# A minibinder against a Boudabousia Nudix hydrolase domain-containing protein

The starting design is a 72-residue minibinder with no well-defined placement on its target, a Nudix hydrolase domain-containing protein from Boudabousia. All structures and binding effects are computed, not measured.

Target: MSSWQTVWKAADFDLEMQRNQQGHHRVLAAKGKPGALAIALWEAQVLLVKQNREAVGEELWELPRGFGDQTDPDACATAVRELVEETGFEPIAGQAELLGELWIDSGLQANAVAVVKVPVQNGQAQHQTDGEVECAKWVPLAEIPRMIAKGQLRDSLTVAAFGLLWSTSWQDEK

Starting design: SDDDSSSSSAALILLIIELIQRNRFNFKGGGPMSDDEIVKIALEENKKYKDKGHSVPSDEDLVSFIRSALRR

Structure prediction before any mutation:
């Protein structure tokens, strides 16, 4: 196993670029700590947020997600914190459930994202957040496959997270 | 936060990663950007950040990163 040497480190965020002896490069955030993504559920609906993805010149509907924080005791805590910070919806305490992990981009980035199911207490009672409210919507979970098929959900982590949700729900039905 | 601080050097690298990801998955008609165009855009952005005083990767490491990613 070749060692990775840091060739650049960001000054204002824990992000670094590394190179090995073969000349391969990778990027990692937070010393490789996983991020988390929330599948927030309320009355058979799932919460999507609109993100401006400048690198691709589009706004995309996605599941809420973010990097881990040293104050988070686990991935469920990360998902809950990111959900509240981005959307202001209150999770039902103690009911967040880790479904699994996905690589963000196994060819470029050495971080995983944990996929966490987060039941929400009341999808109509949104706490105030800094301008993020207008960029969130509840979508019937049953409509998600059609949205994916029509190319209305194009964030790869979002699509993969729904795949994981369906796969774990399928196992539970057996 | 939500002004010029949101244009940090970390944000630059994450934007470049997203650009590469989009161009690697060519599942629609029309050509993706060429490898050279991706490199050109990345170097232009790198220079803007360096000129503002941010710590940025060297041009050589950035080009190497992009071209390695695009071989896949």
């Amino acid at each position: 196993m070749s060692s990775w040497q840091t060739v650049w480190k960001a000054a204002d965020f824990d992000l670094e670029m590394q190179r090995n002896q073969q000349g391969h490069h990778r990027v990692l955030a937070a010393k490789g700590k996983p991020g988390a993504l929330a599948i927030a559920l309320w009355e058979a609906q799932v919460l999507l947020v609109k993100q401006n993805r400048e690198a691709v010149g589009e706004e995309l509907w996605e599941l809420p997600r973010g990097f881990g924080d040293q104050t988070d005791p686990d991935a469920c805590a990360t998902a809950v914190r990111e959900l509240v910070e981005e959307t202001g919806f209150e999770p039902i305490a103690g009911q967040a459930e880790l479904l699994g992990e996905l690589w963000i981009d196994s060819g470029l980035q050495a971080n995983a994202v944990a996929v966490v199911k987060v039941p929400v207490q009341n999808g109509q009672a949104q706490h105030q957040t800094d301008g993020e409210v207008e960029c969130a919507k509840w979508v019937p979970l049953a409509e998600i496959p059609r949205m994916i098929a029509k190319g209305q959900l194009r964030d790869s982590l979002t699509v993969a997270a729904f795949g994981l949700l369906w796969s774990t729900s399928w196992q539970d039905e057996k | 936060s939500d002004d010029d601080s949101s244009s940090s050097s970390a944000a630059l690298i994450l934007l470049i990663i997203e650009l590469i990801q989009r161009n690697r998955f060519n599942f629609k008609g029309g050509g993706p950007m060429s490898d050279d165009e991706i490199v050109k855009i990345a170097l232009e952005e790198n220079k803007k950040y360096k000129d503002k005083g941010h710590s940025v990767p060297s041009d050589e490491d950035l080009v190497s990163f992009i071209r390695s990613a695009l071989r896949r």

Mutations are always in the binder, and target residues are marked as such.

## Helix 1 and the loop before helix 3

Round 1 changes L to F at position 15 and P to N at position 57, and binding would probably be compromised. Neither version docks reliably, so contacts cannot explain the drop. The starting design remains the working design.

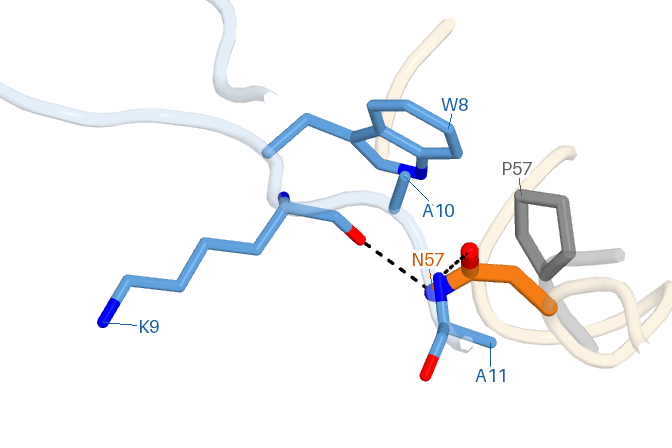
P to N at position 57 near target W8, K9, A10 and A11, with the old binder laid onto the new pose (old side chain gray, new orange, target blue). Only one of the repeated predictions is pictured each time, with dashes for its possible hydrogen bonds; the text follows the consensus of the predictions, so the two can differ.

Round 2 evaluates R to Q at position 22 and S to D at position 55, and the predicted effect is neutral. The placement stays uncertain, and neither mutation is kept.

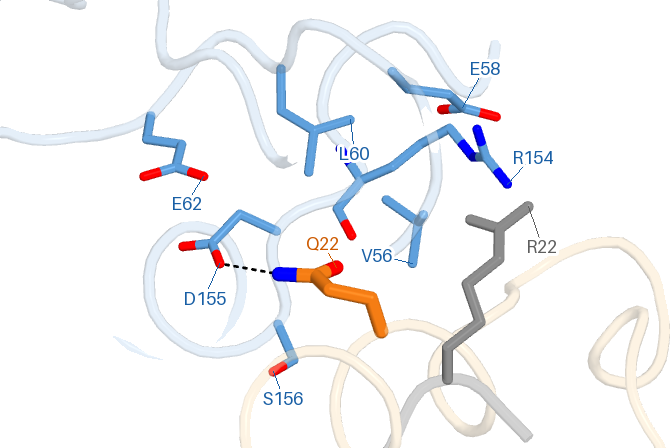
R to Q at position 22, with target residues including V56, E58, L60 and E62.

Round 3 changes S to D at position 9, I to T at position 41 and S to N at position 68. The variant is predicted to bind better than the working design and replaces it. A defined pose appears. D9, in helix 1, lies against target A10 and A11 and hydrogen-bonds to the latter's backbone, despite the like charge of target D12 nearby. N68, in helix 3, bonds to the backbone of target G23, while T41 makes no lasting contact. The two hydrogen bonds may fix the orientation, though no mutation is tested alone.

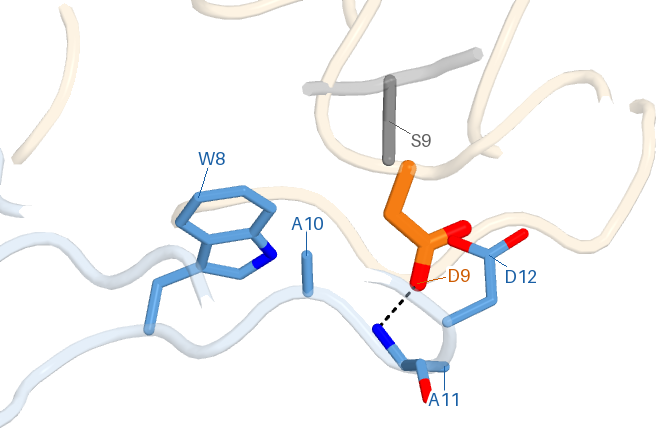
S to D at position 9, with target W8, A10, A11 and D12.

## Helices 1 and 3

In round 4, with S to I at position 7, S to A at position 8 and F to L at position 65, predicted affinity falls sharply. The serines only graze target D12, but F65, in helix 3, fills a largely hydrophobic patch formed by target M17, H25, R26, V27 and L108. The variant has no settled pose, plausibly because leucine cannot replace the broad ring. It is discarded.

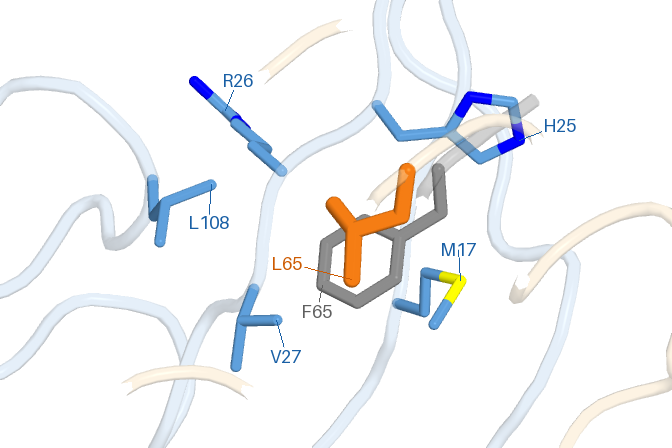
F to L at position 65, with target M17, H25, R26, V27 and L108.

The round 5 mutant, with R to L at position 22, N to R at position 46 and A to G at position 69, should bind less avidly than the working design. Beforehand, R22 brushes target A55, N46 has no steady partner and A69 rests on target L108. These modest contacts do not explain why the pose dissolves. The variant is dropped.

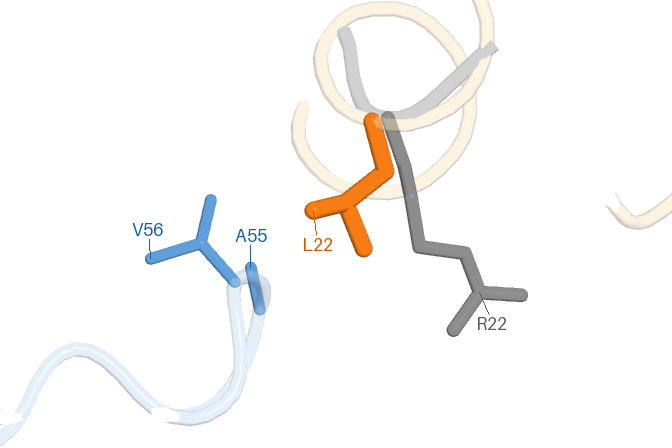
R to L at position 22 near target A55 and V56, with the variant laid onto the earlier pose.

Round 6 changes L to R at position 15 and A to G at position 69. The modelled variant engages the target more strongly and becomes the working design. Position 15 has no steady contact either way, and G69 only skims target G107 and L108, so the contacts leave the gain unexplained. Glycine is evidently tolerated here.

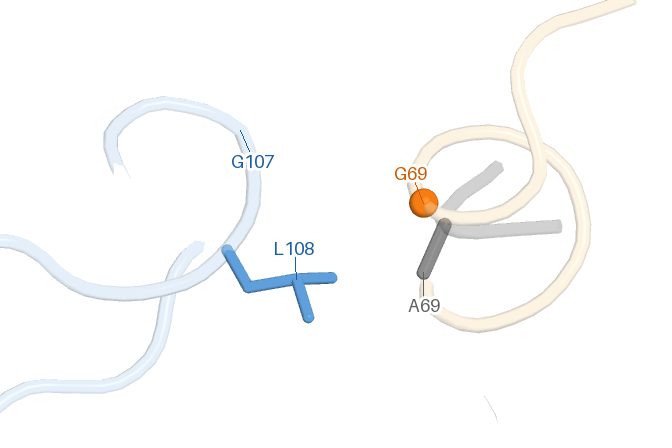
A to G at position 69, with target G107 and L108.

Round 7 changes A to L at position 11 and L to A at position 14, which would probably improve binding. L11 reaches target E54 and A55, where alanine had no steady contact, while position 14 gives up packing on target L15 and just touches target A55. Binder S64 gains packing on target H25, and binder I17 loses target V27. Shifting bulk along helix 1 may seat it better. Both mutations are kept.

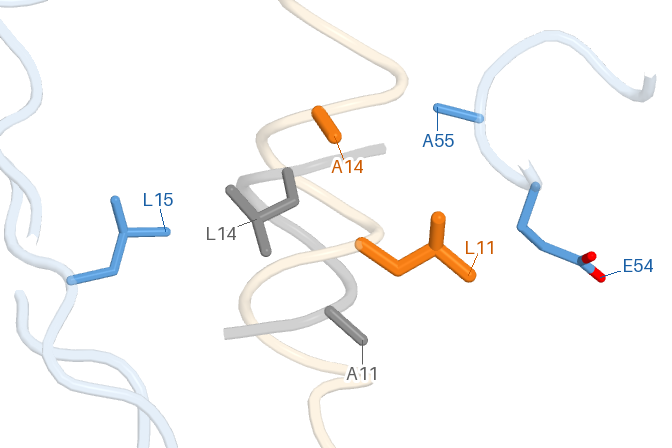
L to A at position 14 and A to L at position 11, with target L15, E54 and A55.

Round 8 evaluates L to E at position 11 and D to L at position 61, and the prediction is strongly unfavorable. No reliable pose remains. Glutamate puts a negative charge where L11 meets target E54. D61, in helix 3, sits against target V7 and hydrogen-bonds to target H25, a bond leucine cannot make. Either could be responsible, and both are rejected.

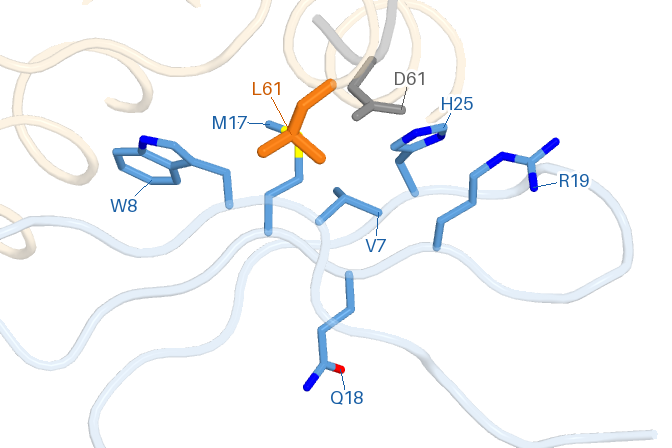
D to L at position 61 near target V7, R19 and H25, with the variant laid onto the earlier pose.

Round 9 changes R to I at position 24, S to N at position 55 and F to L at position 65. The working design is by far the better predicted binder and stays. I24 forfeits the salt bridge to target D105. N55 keeps its backbone bond to target W8 and its bond to the backbone of target K9, but loses a second bond to target W8. L65 no longer reaches target M17. New packing of binder R22 on target V56 apparently cannot compensate.

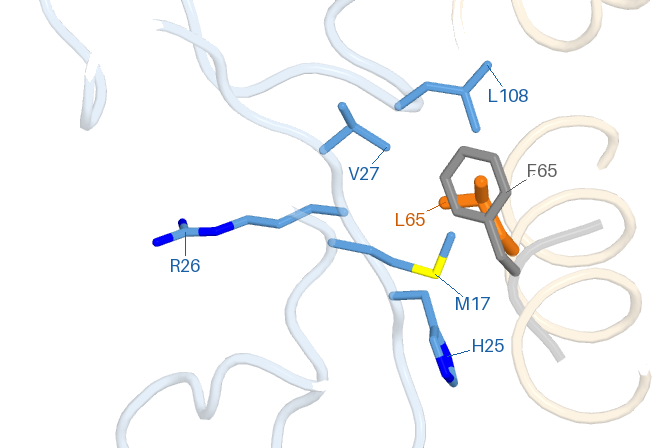
F to L at position 65, with target M17, H25, R26, V27 and L108.

In round 10, with E to A at position 18, E to D at position 44 and S to A at position 64, predicted affinity rises, and all three are kept. A18 packs against target A55, which glutamate only brushed, perhaps allowing a closer approach. D44, like E44, has no steady contact. A64 still rests on target H25 but loses serine's hydrogen bonds to it and to the backbone of target G23, so those bonds appear dispensable.

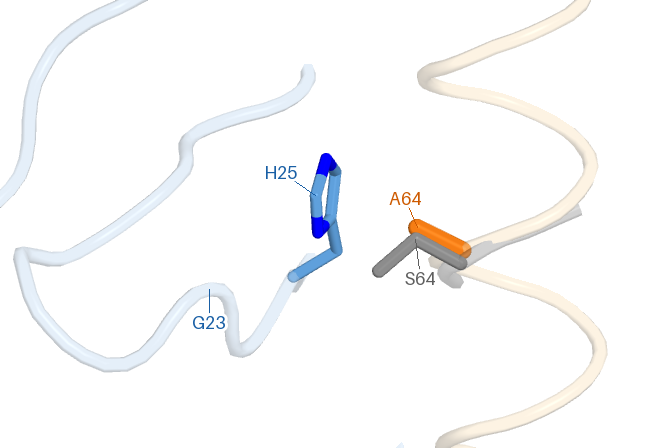
S to A at position 64, with target G23 and H25.

## Helix 2 and the loop that follows

The round 11 mutant, with S to M at position 55 and V to L at position 56, should bind less avidly and is set aside. M55 retains the backbone bond to target W8 but loses serine's other bonds, to target W8 and the backbone of target K9. Position 56 grazes target W8 either way, so the missing hydroxyl is the likelier cause.

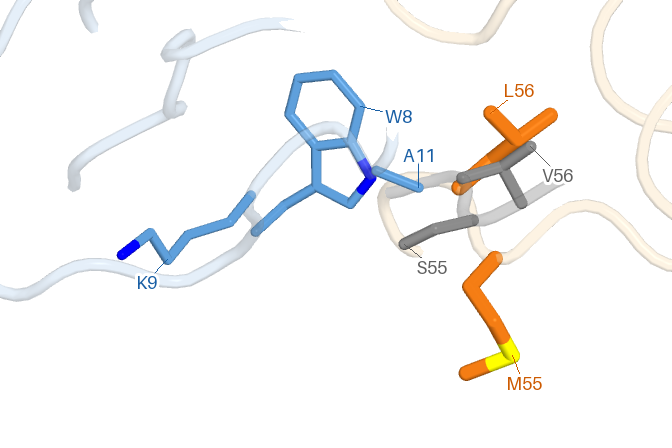
S to M at position 55 and V to L at position 56, with target W8, K9 and A11.

Round 12 changes N to R at position 46 and D to A at position 51. The modelled variant binds more strongly and becomes the working design. Both sites lie in helix 2, without steady target contact before or after. The backbone bond to target W8 passes from binder S55 to V56, and binder D9 stops packing on target W8. Any benefit is presumably indirect, through the fold or overall charge.

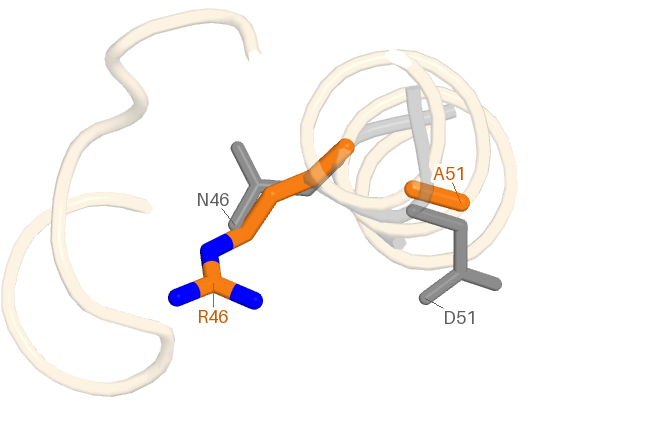
N to R at position 46 and D to A at position 51, with no target residue close enough to draw.

Round 13 changes L to W at position 11 and P to F at position 57, which would probably compromise binding severely. L11 fits against target E54 and A55, and P57 against target W8 and M17, but the variant has no dependable pose. The large rings may crowd these sites, and losing proline may loosen the loop. Neither is kept.

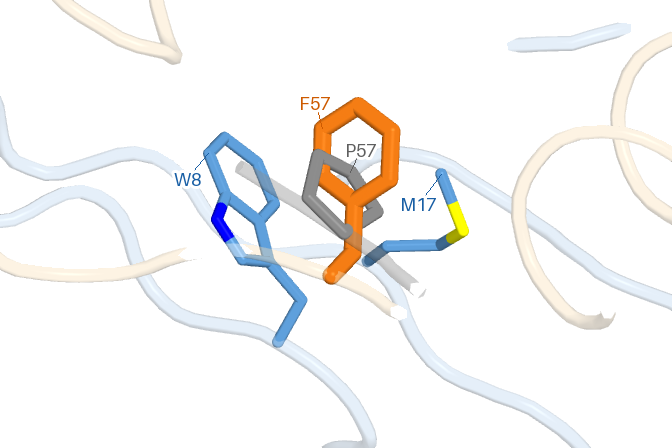
P to F at position 57, with target W8 and M17.

## The N-terminal tail and the flanking helices

Round 14 evaluates D to L at position 2 and R to H at position 24, and the predicted effect is neutral. Position 2 trades a salt bridge with target R53 and packing on target G66 for packing on target L15. H24 loses arginine's contacts with target D105 and L108. The tail rearranges, perhaps offsetting these losses: binder D4 takes over the bridge to target R53, while binder D3 and S5 pack on target A55 and F13, respectively. The working design is unchanged.

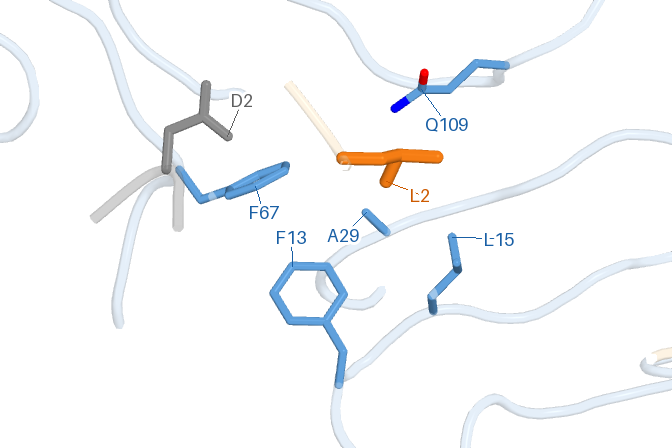
D to L at position 2 near target F13, L15 and F67, with the old binder laid onto the new pose.

Round 15 changes D to H at position 9 and G to Y at position 69. The working design is predicted to bind far better and stays. Histidine removes the like-charge pairing with target D12, yet the pose is lost. It may disrupt the bond to the backbone of target A11, or tyrosine may be too large beside target L108.

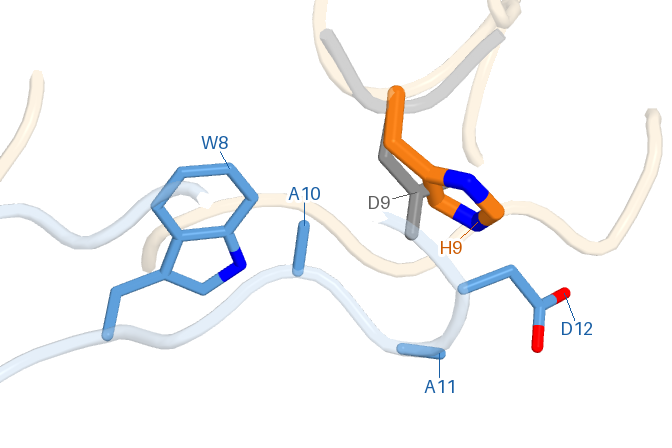
D to H at position 9, with target W8, A10, A11 and D12.

In round 16, with D to R at position 3 and F to L at position 65, predicted affinity drops steeply, and the variant is rejected. R3 gains only a glancing contact with target F13, while L65 leaves the patch that F65 fills. The binder shifts, losing D9's packing on target D12, R15's salt bridge to target E54 and V56's bond to target W8. All three variants carrying L65 fare far worse, which implicates it without isolating it.

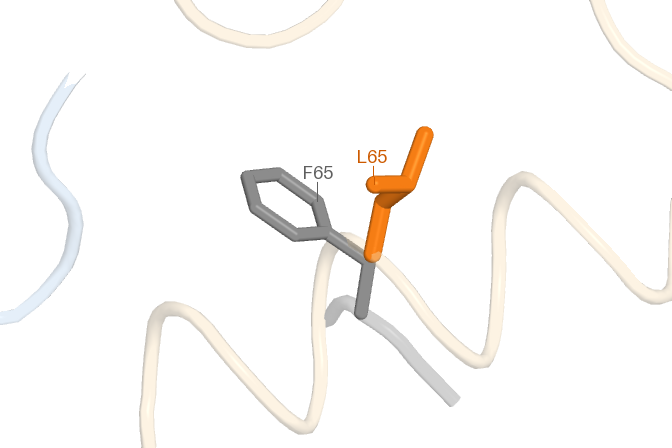
F to L at position 65, with the old binder laid onto the new pose and no target residue close enough to draw.

## The whole interface

The best design is that of round 12, carrying the mutations of rounds 3, 6, 7, 10 and 12. It has a well-defined modelled interface and is predicted to bind far better than the start.

Final design: SDDDSSSSDALLIARIIALIQRNRFNFKGGGPMSDDEIVKTALDERKKYKAKGHSVPSDEDLVAFIRNGLRR

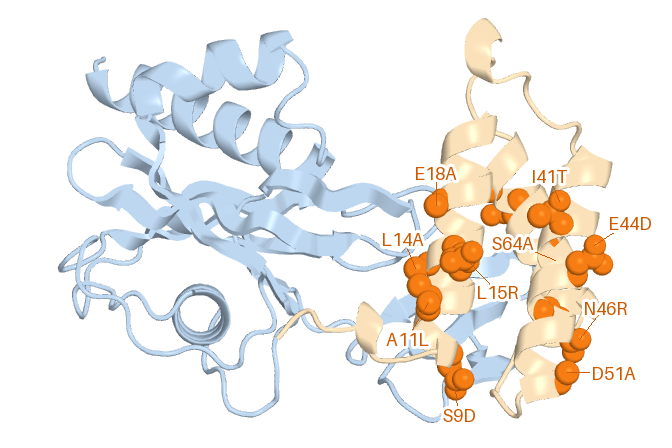
The final complex, with the target pale blue, the binder pale orange and side chains that differ from the start as orange spheres.

The predictions favor an aromatic ring at binder position 65, covering target M17, H25, R26, V27 and L108, with D61 alongside pairing with target R19 and H25. In the loop, they favor a small hydroxyl at 55 and proline at 57, against the target strand around W8. On helix 1, they favor aspartate at 9 for the backbone of target A11, leucine at 11 against target E54 and A55, and alanine at 14 and 18. R15 bridges to target E54, and binder I13, I17 and I20 add hydrophobic packing. The salt bridges from binder D2 and R24 appear replaceable when the tail rearranges.

Since every round combines mutations, these preferences are inferences. The predictions argue against leucine at 65, nonpolar residues at 55 or 61, an acid at 11, and bulky rings at 9, 11, 57 or 69.